# Editing a minibinder against a DUF1844 domain-containing protein

The DUF1844 domain-containing protein of a Planctomycetota bacterium posed a problem of mixed chemistry. Its binding site combined a helix bearing both hydrophobic and charged side chains, a loop displaying proline and isoleucine, and an acidic N-terminal stretch with accessible backbone. A binder had to cover the greasy parts without stranding polar groups away from water.

Target sequence: MTDEEKTAADAPLPGGNFRLFVQKLGYQALISMGLLDNPITNERSSNLSHAESIIDDLRMLRDKTAGNLEKDEKEHIEKVVSDLQHHFVTLQQKAGSES

Starting binder, a helical design of 94 residues: SEDEEELIKALFAVLIFGDYSVNFKELVDKFSEKELEKIARKAAEKLVKFDSEFSKDFVAEAYKEASAMGDKALMKILELFYQATKEVLKEKAQ

Modelled complex:
């Protein structure tokens, strides 16, 4: 196992910027849902409207890139969208029942 | 310290939210090289705990953006951050 990435400038980005972009948006959605601590504040807060907007953006990205993704890119965005949608529905149901 | 926490928070704002608006020269210039290495290690431990799979990629992407912007202070701390992240990942794999 030899990794030729000696510095940050040399680092490969396998799965490219696409997988990293999707992962980043996924974390932003999870933070917006209060399911992860915000790494800036070290606290959790919830904005389901904002989370929904991010999830909609990811669904749009998935649809617009259909047919143009490598297998692991496609599998990754499909899993991220599916997991986020599940969490969102669960939280939306909880918010309705607690009021 | 408050300055140390401010730098770590600014790094995560870059990595997770793409927020490059902070004056990194001002933040980085407060610290010696040895202090920056310790800060980078703390940031790396937090990042790997947050996401071990994409951790290096987050830092590498930020470095390439900092380079495109010509932000030499941000490049400096991100290189230390990248090296520290590799160390943390290697330790975790054992």
């Amino acid at each position: 196992m030899t990794d030729e990435e000696k510095t940050a400038a040399d680092a490969p980005l396998p799965g490219g910027n696409f997988r990293l972009f999707v992962q980043k948006l996924g974390y932003q959605a999870l933070i917006s849902m209060g399911l992860l601590d915000n790494p800036i504040t070290n606290e959790r807060s919830s904005n389901l409207s904002h989370a929904e907007s991010i999830i909609d953006d990811l669904r749009m990205l998935r649809d617009k890139t259909a047919g143009n993704l490598e297998k692991d890119e496609k599998e990754h965005i499909e899993k991220v969208v599916s997991d986020l949608q599940h969490h969102f529905v669960t939280l939306q149901q909880k918010a309705g029942s607690e009021s | 310290s408050e300055d140390e926490e401010e730098l770590i928070k600014a790094l995560f704002a870059v990595l997770i939210f793409g927020d490059y608006s902070v004056n990194f020269k001002e933040l980085v210039d407060k610290f010696s090289e040895k202090e920056l290495e310790k800060i980078a290690r703390k940031a790396a431990e937090k990042l790997v705990k947050f996401d071990s799979e994409f951790s290096k990629d987050f830092v590498a992407e930020a470095y390439k953006e900092a380079s495109a912007m010509g932000d030499k202070a941000l490049m400096k701390i991100l290189e230390l951050f990248y090296q520290a992240t590799k160390e943390v990942l290697k330790e975790k794999a054992q």

All structures and binding changes here were computed, not measured. In each round, a script edited the best design so far, called the incumbent.

## Round 1: D51Y

Binder Asp51, in a loop, hydrogen-bonded to target Gln23 and Tyr27 and rested against the latter. Variant D51Y, scored against the target, showed a large loss in predicted affinity. No reliable bound arrangement emerged, but a bulky ring probably could not reproduce the short carboxylate's hydrogen bonds. The starting design remained the incumbent.

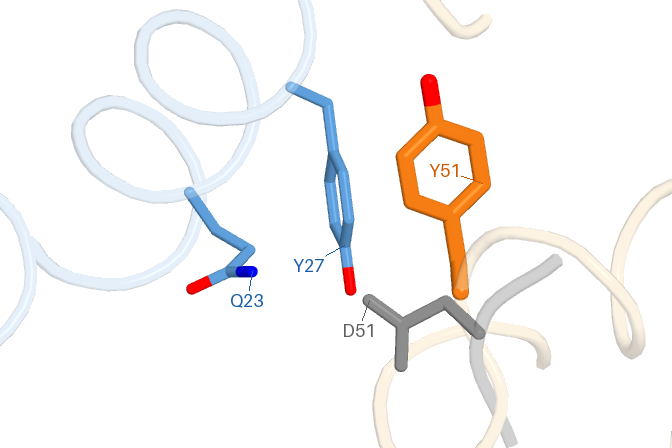
D51Y is shown with the old side chain in gray, the new one in orange, and target Gln23 and Tyr27 in blue. Here and below, any dashes link polar atoms that lie close in one sampled model; a bond that most other predictions lack is treated as absent in the text.

## Round 2: K9Y

Lys9, in the binder's first helix, lay against target Ile40. K9Y on the binder sent predicted binding down relative to the incumbent. The tyrosine instead touched and hydrogen-bonded to target Asn42, while binder Lys46 lost its bond to the backbone of target Pro39. The new contact apparently did not repay what it displaced, and Lys9 stayed.

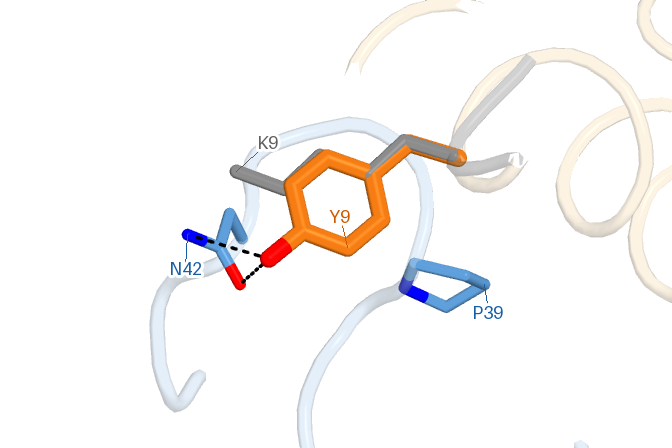
K9Y appears beside target Pro39 and Asn42, with the old binder laid onto the new pose.

## Round 3: A13L, F17G and D51Q

In binder helix 1, Ala13 touched target Ile40, and Phe17 covered target Gln28, Ile31, Pro39 and Ile40. Both were edited along with the hydrogen-bonding Asp51. Modelled engagement of the target by this variant waned, and it was dropped.

Leu13 still reached target Ile40, but Gly17 made no lasting contact, and Gln51 met target Tyr27 without the former hydrogen bonds. Salt bridges from binder Glu53 and Lys56 also disappeared. Lost ring packing and lost polar pairing could each have contributed.

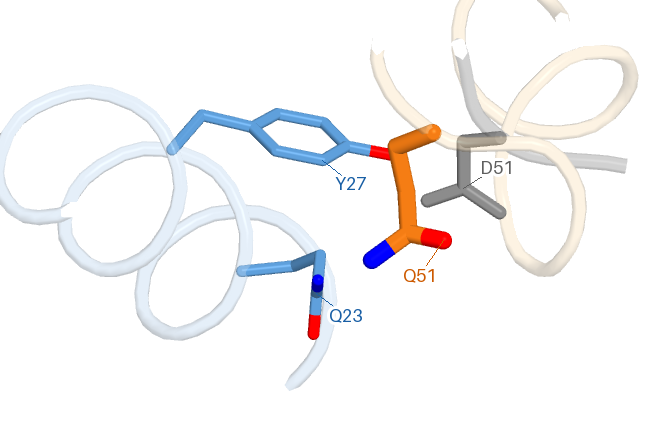
D51Q is shown with target Gln23 and Tyr27.

## Round 4: F58W

Phe58, in binder helix 4, nestled among target Leu20, Lys24 and Tyr27. Where F58W was made, the binder's predicted affinity slipped. Tryptophan kept target Lys24 and Tyr27 but exchanged Leu20 for Gln23, suggesting that the larger ring sat less well on the hydrophobic patch. The edit was discarded.

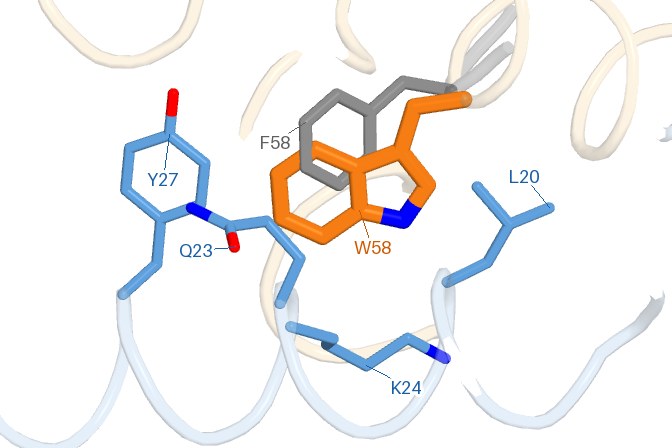
F58W is shown among target Leu20, Gln23, Lys24 and Tyr27.

## Round 5: F58V

The same phenylalanine, spanning target Leu20, Lys24 and Tyr27, next became a small, branched valine. Seemingly, the F58V variant's computed affinity was lower than the incumbent's. Valine reached only target Tyr27, and among other rearrangements binder Glu53 and Lys56 lost their salt bridges. With both a larger and a smaller residue faring worse, phenylalanine appeared to match the space, and it was retained.

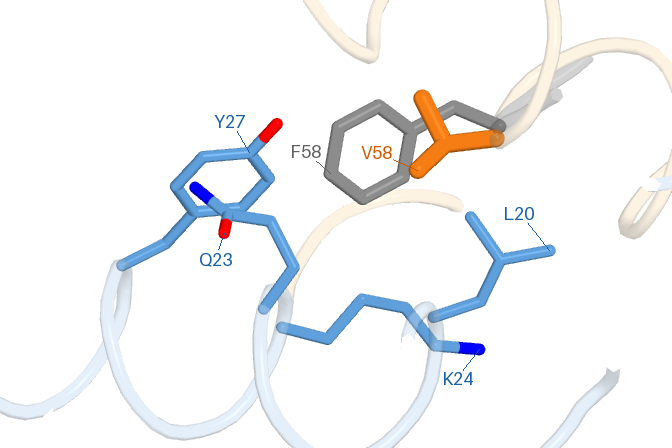
F58V is shown among target Leu20, Gln23, Lys24 and Tyr27.

## Round 6: E53L, E79G and K86N

Binder loop residue Glu53 formed a salt bridge with target Arg19. In helix 5, Glu79 touched target Thr7 and bonded to the Ala8 backbone, while Lys86 bonded to the target backbone at Glu5 and Lys6. Scored against the target, the triple variant showed a loss in predicted affinity and was set aside.

The binder shifted. Leu53 settled against target Gly26, Tyr27, Leu30 and Val80, with a backbone hydrogen bond to His76, while binder Gly79 and Asn86 let go. Removing polar anchors while adding a greasy side chain may have encouraged a different, poorer placement.

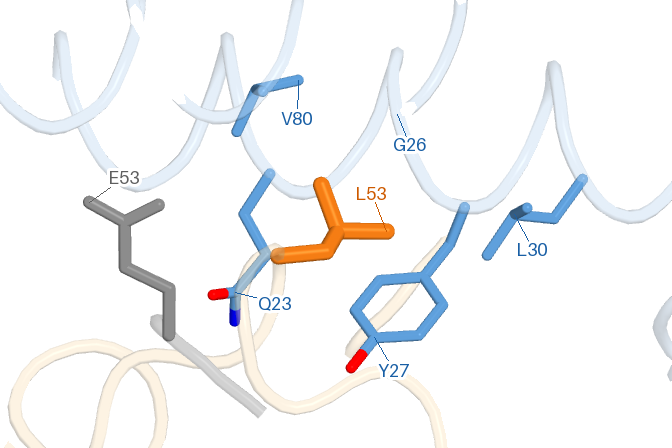
E53L appears with target Gln23, Gly26, Tyr27, Leu30 and Val80, with the old binder laid onto the new pose.

## Round 7: F17Q, F58E and Y82R

Binder Phe17 covered the target patch around Pro39, and Phe58 the one around Leu20 and Tyr27. Tyr82, in helix 5, hydrogen-bonded to target Glu5 and lay across Thr7, Ala8 and Ala11. These edits on the binder took predicted binding far below the incumbent's, leaving no dependable pose. Replacing several rings with polar side chains probably removed too much packing, though no single edit could be blamed. None was kept.

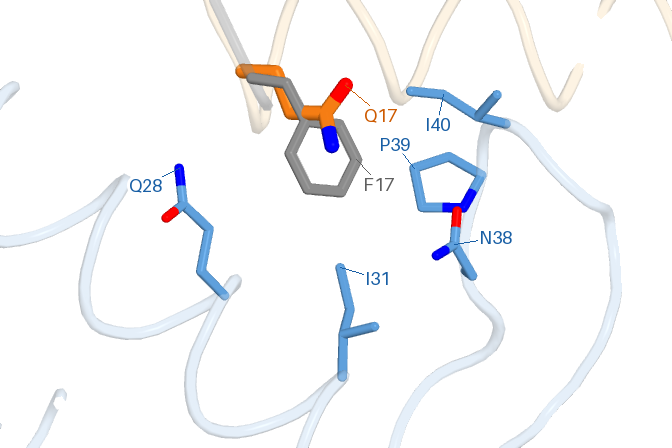
F17Q is shown with target Gln28, Ile31, Asn38, Pro39 and Ile40.

## Round 8: F12L, L15Q and Y82K

In binder helix 1, Phe12 leaned on target Pro39 and Leu15 only grazed target Lys24, while in helix 5 Tyr82 held the target's N-terminal stretch. Predicted engagement by this variant waned sharply, and the incumbent stood. The complex was too uncertain to interpret. Lost aromatic packing was one possible cause, and disturbance of the binder's own fold by Gln15 another.

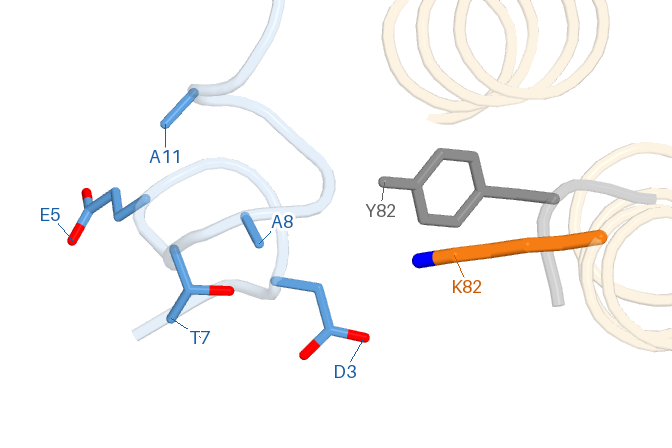
Y82K is shown with target Asp3, Glu5, Thr7, Ala8 and Ala11.

## Round 9: K46H

Lys46, in binder helix 3, rested on target Pro39 and hydrogen-bonded to its backbone and to target Asn42. Where K46H was made, computed affinity slipped. Histidine held no steady contact, probably because it lacked lysine's long, flexible reach to the loop. Lys46 stayed.

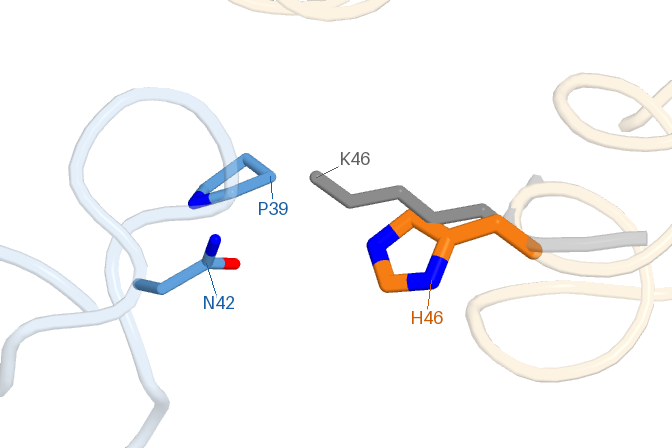
K46H is shown with target Pro39 and Asn42.

## Round 10: I16H

Ile16, in binder helix 1, used its backbone to hydrogen-bond to target Gln28. The I16H variant's predicted affinity was seemingly far lower than the incumbent's, and no trustworthy pose remained. Histidine offers the same backbone, so the likelier trouble was the side chain's shape or polarity. The edit was rejected.

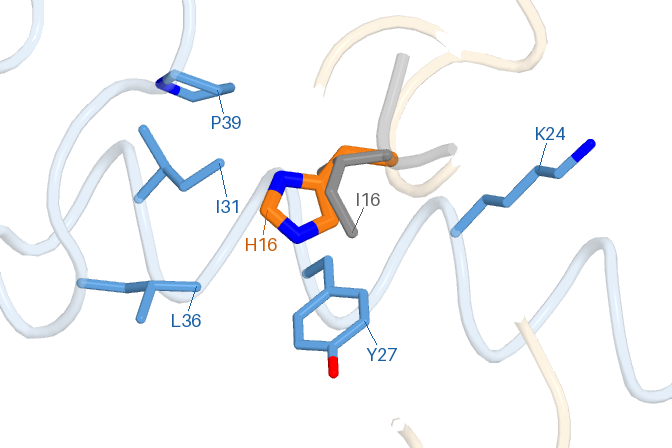
I16H is shown with target Lys24, Tyr27, Ile31, Leu36 and Pro39.

## Round 11: I16E

Binder Ile16, the backbone partner of target Gln28, was next exchanged for an acid. Variant I16E, scored against the target, showed a large loss in predicted affinity and was discarded. The backbone bond survived, although binder Ala13 parted from target Ile40, and binder Glu53 from target Arg19. Together with histidine, this suggested a sheltered position where polar groups paid heavily for leaving water.

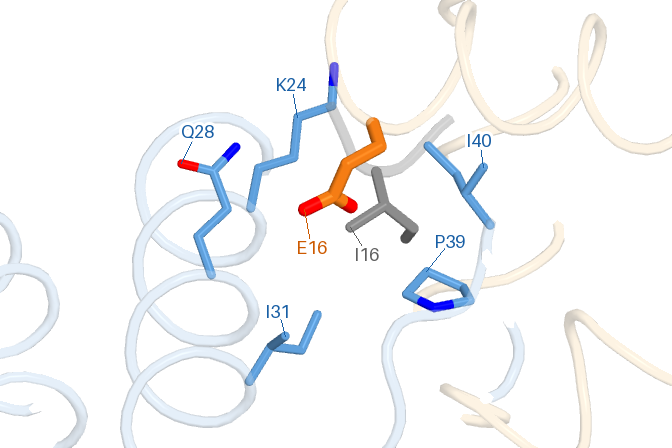
I16E is shown with target Lys24, Gln28, Ile31, Pro39 and Ile40.

## Round 12: K9L, K56H and Y82W

Binder Lys9 touched target Ile40. Lys56 in helix 4 and Tyr82 in helix 5 both engaged target Glu5, through a salt bridge and a hydrogen bond respectively. These edits on the binder drove predicted binding steeply down, and the incumbent held. No credible pose was available to explain why, though changing both partners of target Glu5 may have loosened that end of the interface.

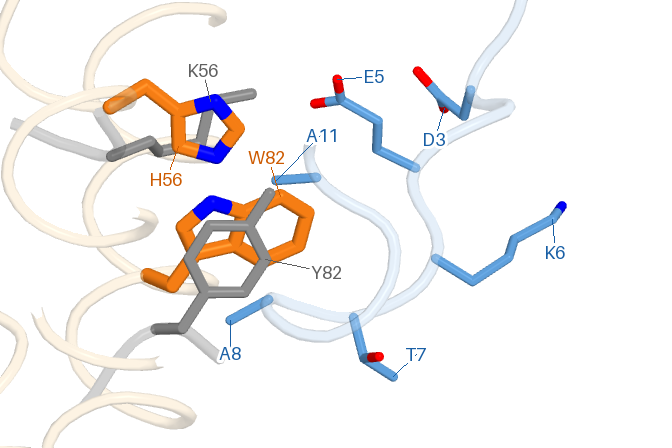
Y82W and K56H are shown with target Asp3, Glu5, Lys6, Thr7, Ala8 and Ala11.

## Round 13: F50M

Phe50, in binder helix 3, pressed against target Tyr27 and Leu36. Modelled engagement of the target by the F50M variant intensified, making it the new incumbent.

Met50 gave up target Leu36 but stayed against Tyr27 and added a backbone hydrogen bond to it. A flexible hydrophobic chain may have let the backbone settle more favorably than the rigid ring allowed. The gain came even though binder Lys46 lost its hold on target Pro39 and binder Lys56 its salt bridge, so a vanished contact did not always mean a poorer design.

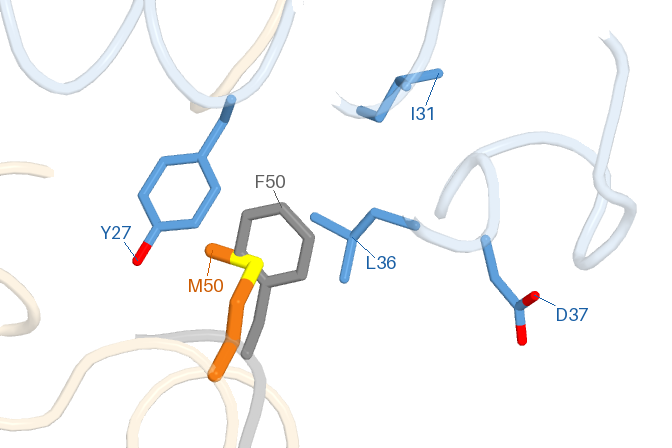
F50M is shown with target Tyr27, Ile31, Leu36 and Asp37.

## Round 14: F12L, E61K and Q83I

In the Met50 incumbent, Phe12 touched target Pro39, and Glu61 in helix 4 lay on target Leu20 while pairing with Lys24. Gln83, in helix 5, bonded to the backbone of target Lys6. Where these edits were made, predicted affinity slipped, so none was adopted.

Leu12 and Lys61 kept the old packing partners, but the salt bridge to target Lys24 vanished and Ile83 merely brushed target Lys6. Binder Glu53, Glu79 and Lys86 also lost polar contacts. Either the charge reversal or the looser grip on the target backbone could have been responsible.

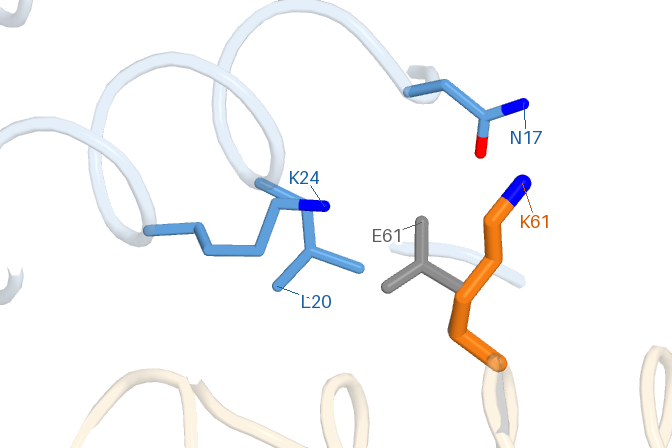
E61K is shown with target Asn17, Leu20 and Lys24.

## Round 15: E61Q, Y63F and E65R

All three edits fell in binder helix 4. Glu61 contacted target Leu20 and Lys24, Tyr63 covered target Ala8 and Ala9, and Glu65 had no regular partner. Seemingly, this variant's computed affinity was higher than the incumbent's, and all three edits were carried forward with F50M.

Gln61 gave up the salt bridge but kept target Leu20, reached Leu13 and hydrogen-bonded to Asn17. Phe63 covered the same alanines, while Arg65 sat near the like charge of target Lys24, normally a liability. Binder Lys46 and Lys56 recovered their earlier contacts, though Ala13, Phe17 and Lys86 each lost some contact. The neutral amide's new partners offered a plausible explanation, but no variant isolated its contribution.

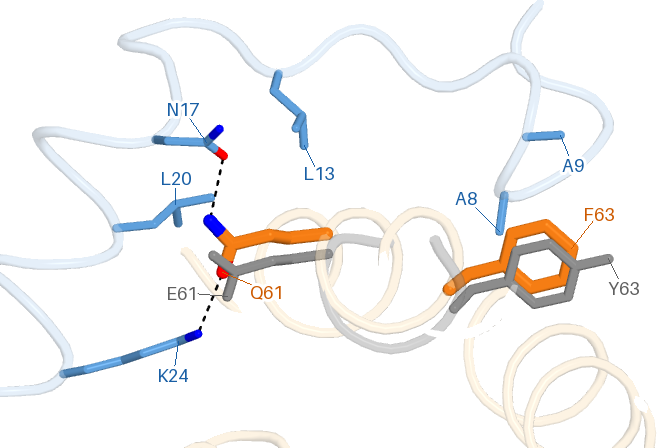
E61Q and Y63F are shown with target Ala8, Ala9, Leu13, Asn17, Leu20 and Lys24.

## Round 16: K64R

In the new incumbent, Lys64 of helix 4 hydrogen-bonded to the target backbone at Ala9 and Ala11 and lay along Leu13. Variant K64R, scored against the target, showed essentially no change in predicted affinity. Arginine retained target Ala11 and Leu13, apparently serving about as well as a long hydrogen-bond donor. The incumbent kept its lysine.

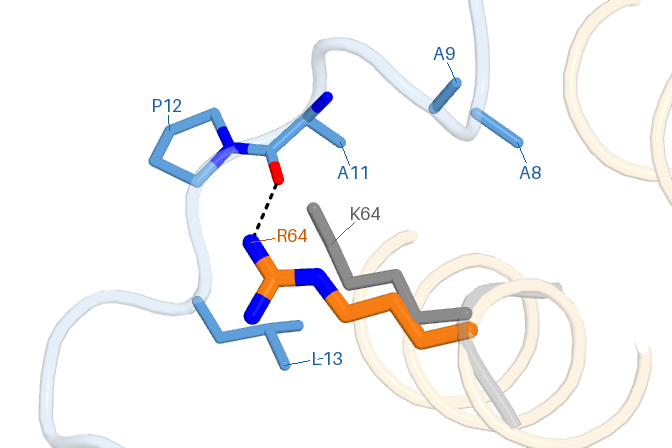
K64R is shown with target Ala8, Ala9, Ala11, Pro12 and Leu13.

## Round 17: K64A

The same lysine, with its reach to target Ala9, Ala11 and Leu13, was cut back to a methyl group. K64A on the binder brought predicted binding down, and the incumbent remained. Alanine scarcely met target Leu13, and binder Gln61 lost target Leu13 and Asn17. Read beside the arginine result, this suggested that a long donor both held the target backbone and supported neighboring contacts.

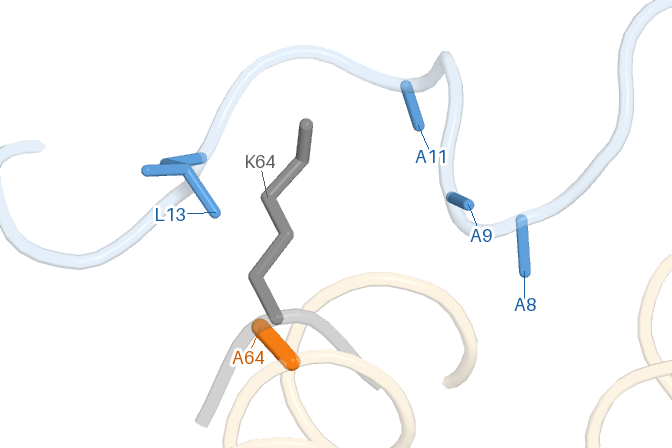
K64A is shown with target Ala8, Ala9, Ala11 and Leu13.

## Round 18: D57L

Asp57, in binder helix 4, sat against target Pro14 and Leu20. Modelled engagement by the D57L variant persisted about unchanged. Leucine touched target Leu13 and Leu20, and binder Lys86 regained its bond to the backbone of target Lys6. The contacts did not explain why a closer hydrophobic match brought no gain. Asp57 stayed.

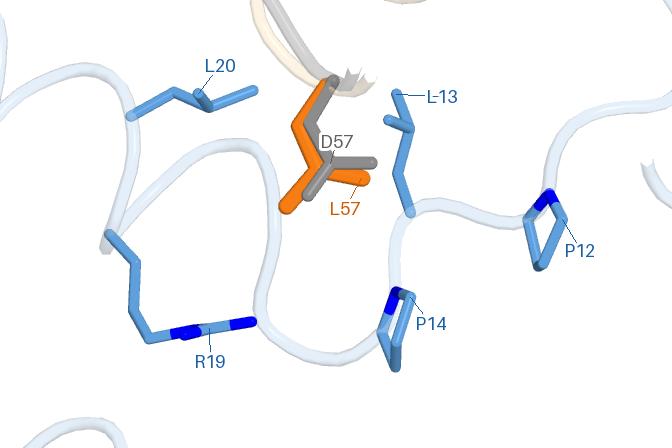
D57L is shown with target Pro12, Leu13, Pro14, Arg19 and Leu20.

## Round 19: K38R, F54M and K64R

Binder Lys38, in helix 3, had no consistent target contact. In helix 4, Phe54 covered target Arg19, Leu20, Gln23 and His76, and Lys64 held target Ala9, Ala11 and Leu13. Where these edits were made, predicted affinity was roughly preserved, and the incumbent was retained.

Arg38 remained unengaged, Met54 kept all but target His76, and Arg64 again held target Ala11 and Leu13. Similar chemistry probably did similar work, although offsetting effects could not be excluded.

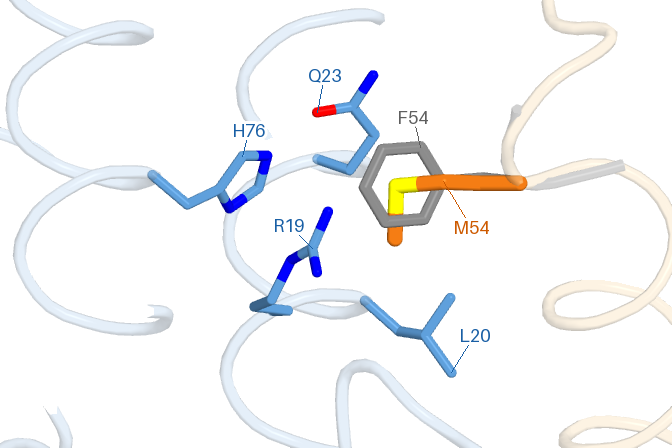
F54M is shown with target Arg19, Leu20, Gln23 and His76.

## The final design: F50M, E61Q, Y63F and E65R

The best design overall came from round 15. It was predicted to bind better than the starting design, with a confidently modelled interface.

Final sequence: SEDEEELIKALFAVLIFGDYSVNFKELVDKFSEKELEKIARKAAEKLVKMDSEFSKDFVAQAFKRASAMGDKALMKILELFYQATKEVLKEKAQ

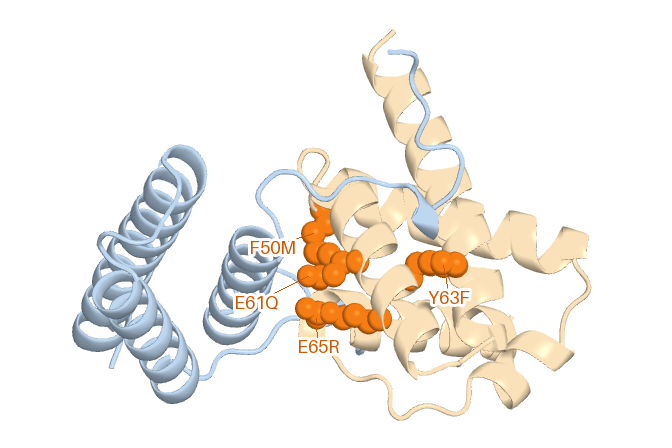
The whole final complex is shown with the target in pale blue, the binder in pale orange, and side chains that differ from the start as orange spheres.

## What this target wanted from a binder

Along the target helix carrying Leu20 and Tyr27, the predictions favored well-fitted binder side chains: flexible methionine at 50, hydrogen-bonding aspartate at 51, and phenylalanine at 58 over tryptophan or valine. Binder position 16 favored hydrophobic isoleucine, and the target's Pro39 loop was best served by lysines at binder positions 9 and 46. Near target Ala11, binder position 64 called for a long donor, either lysine or arginine.

Evidence from combined edits was less specific. It favored binder Gln61, Phe63 and Arg65 as a set, and supported keeping Phe17, Tyr82, Glu53 and the helix 5 side chains that bonded to the target backbone. Binder position 57 tolerated leucine, and 54 accepted methionine alongside other edits. The predictions argued against polar residues at 16, a bulky ring at 51, shortened side chains at 46 or 64, and stripping several aromatic or polar anchors at once.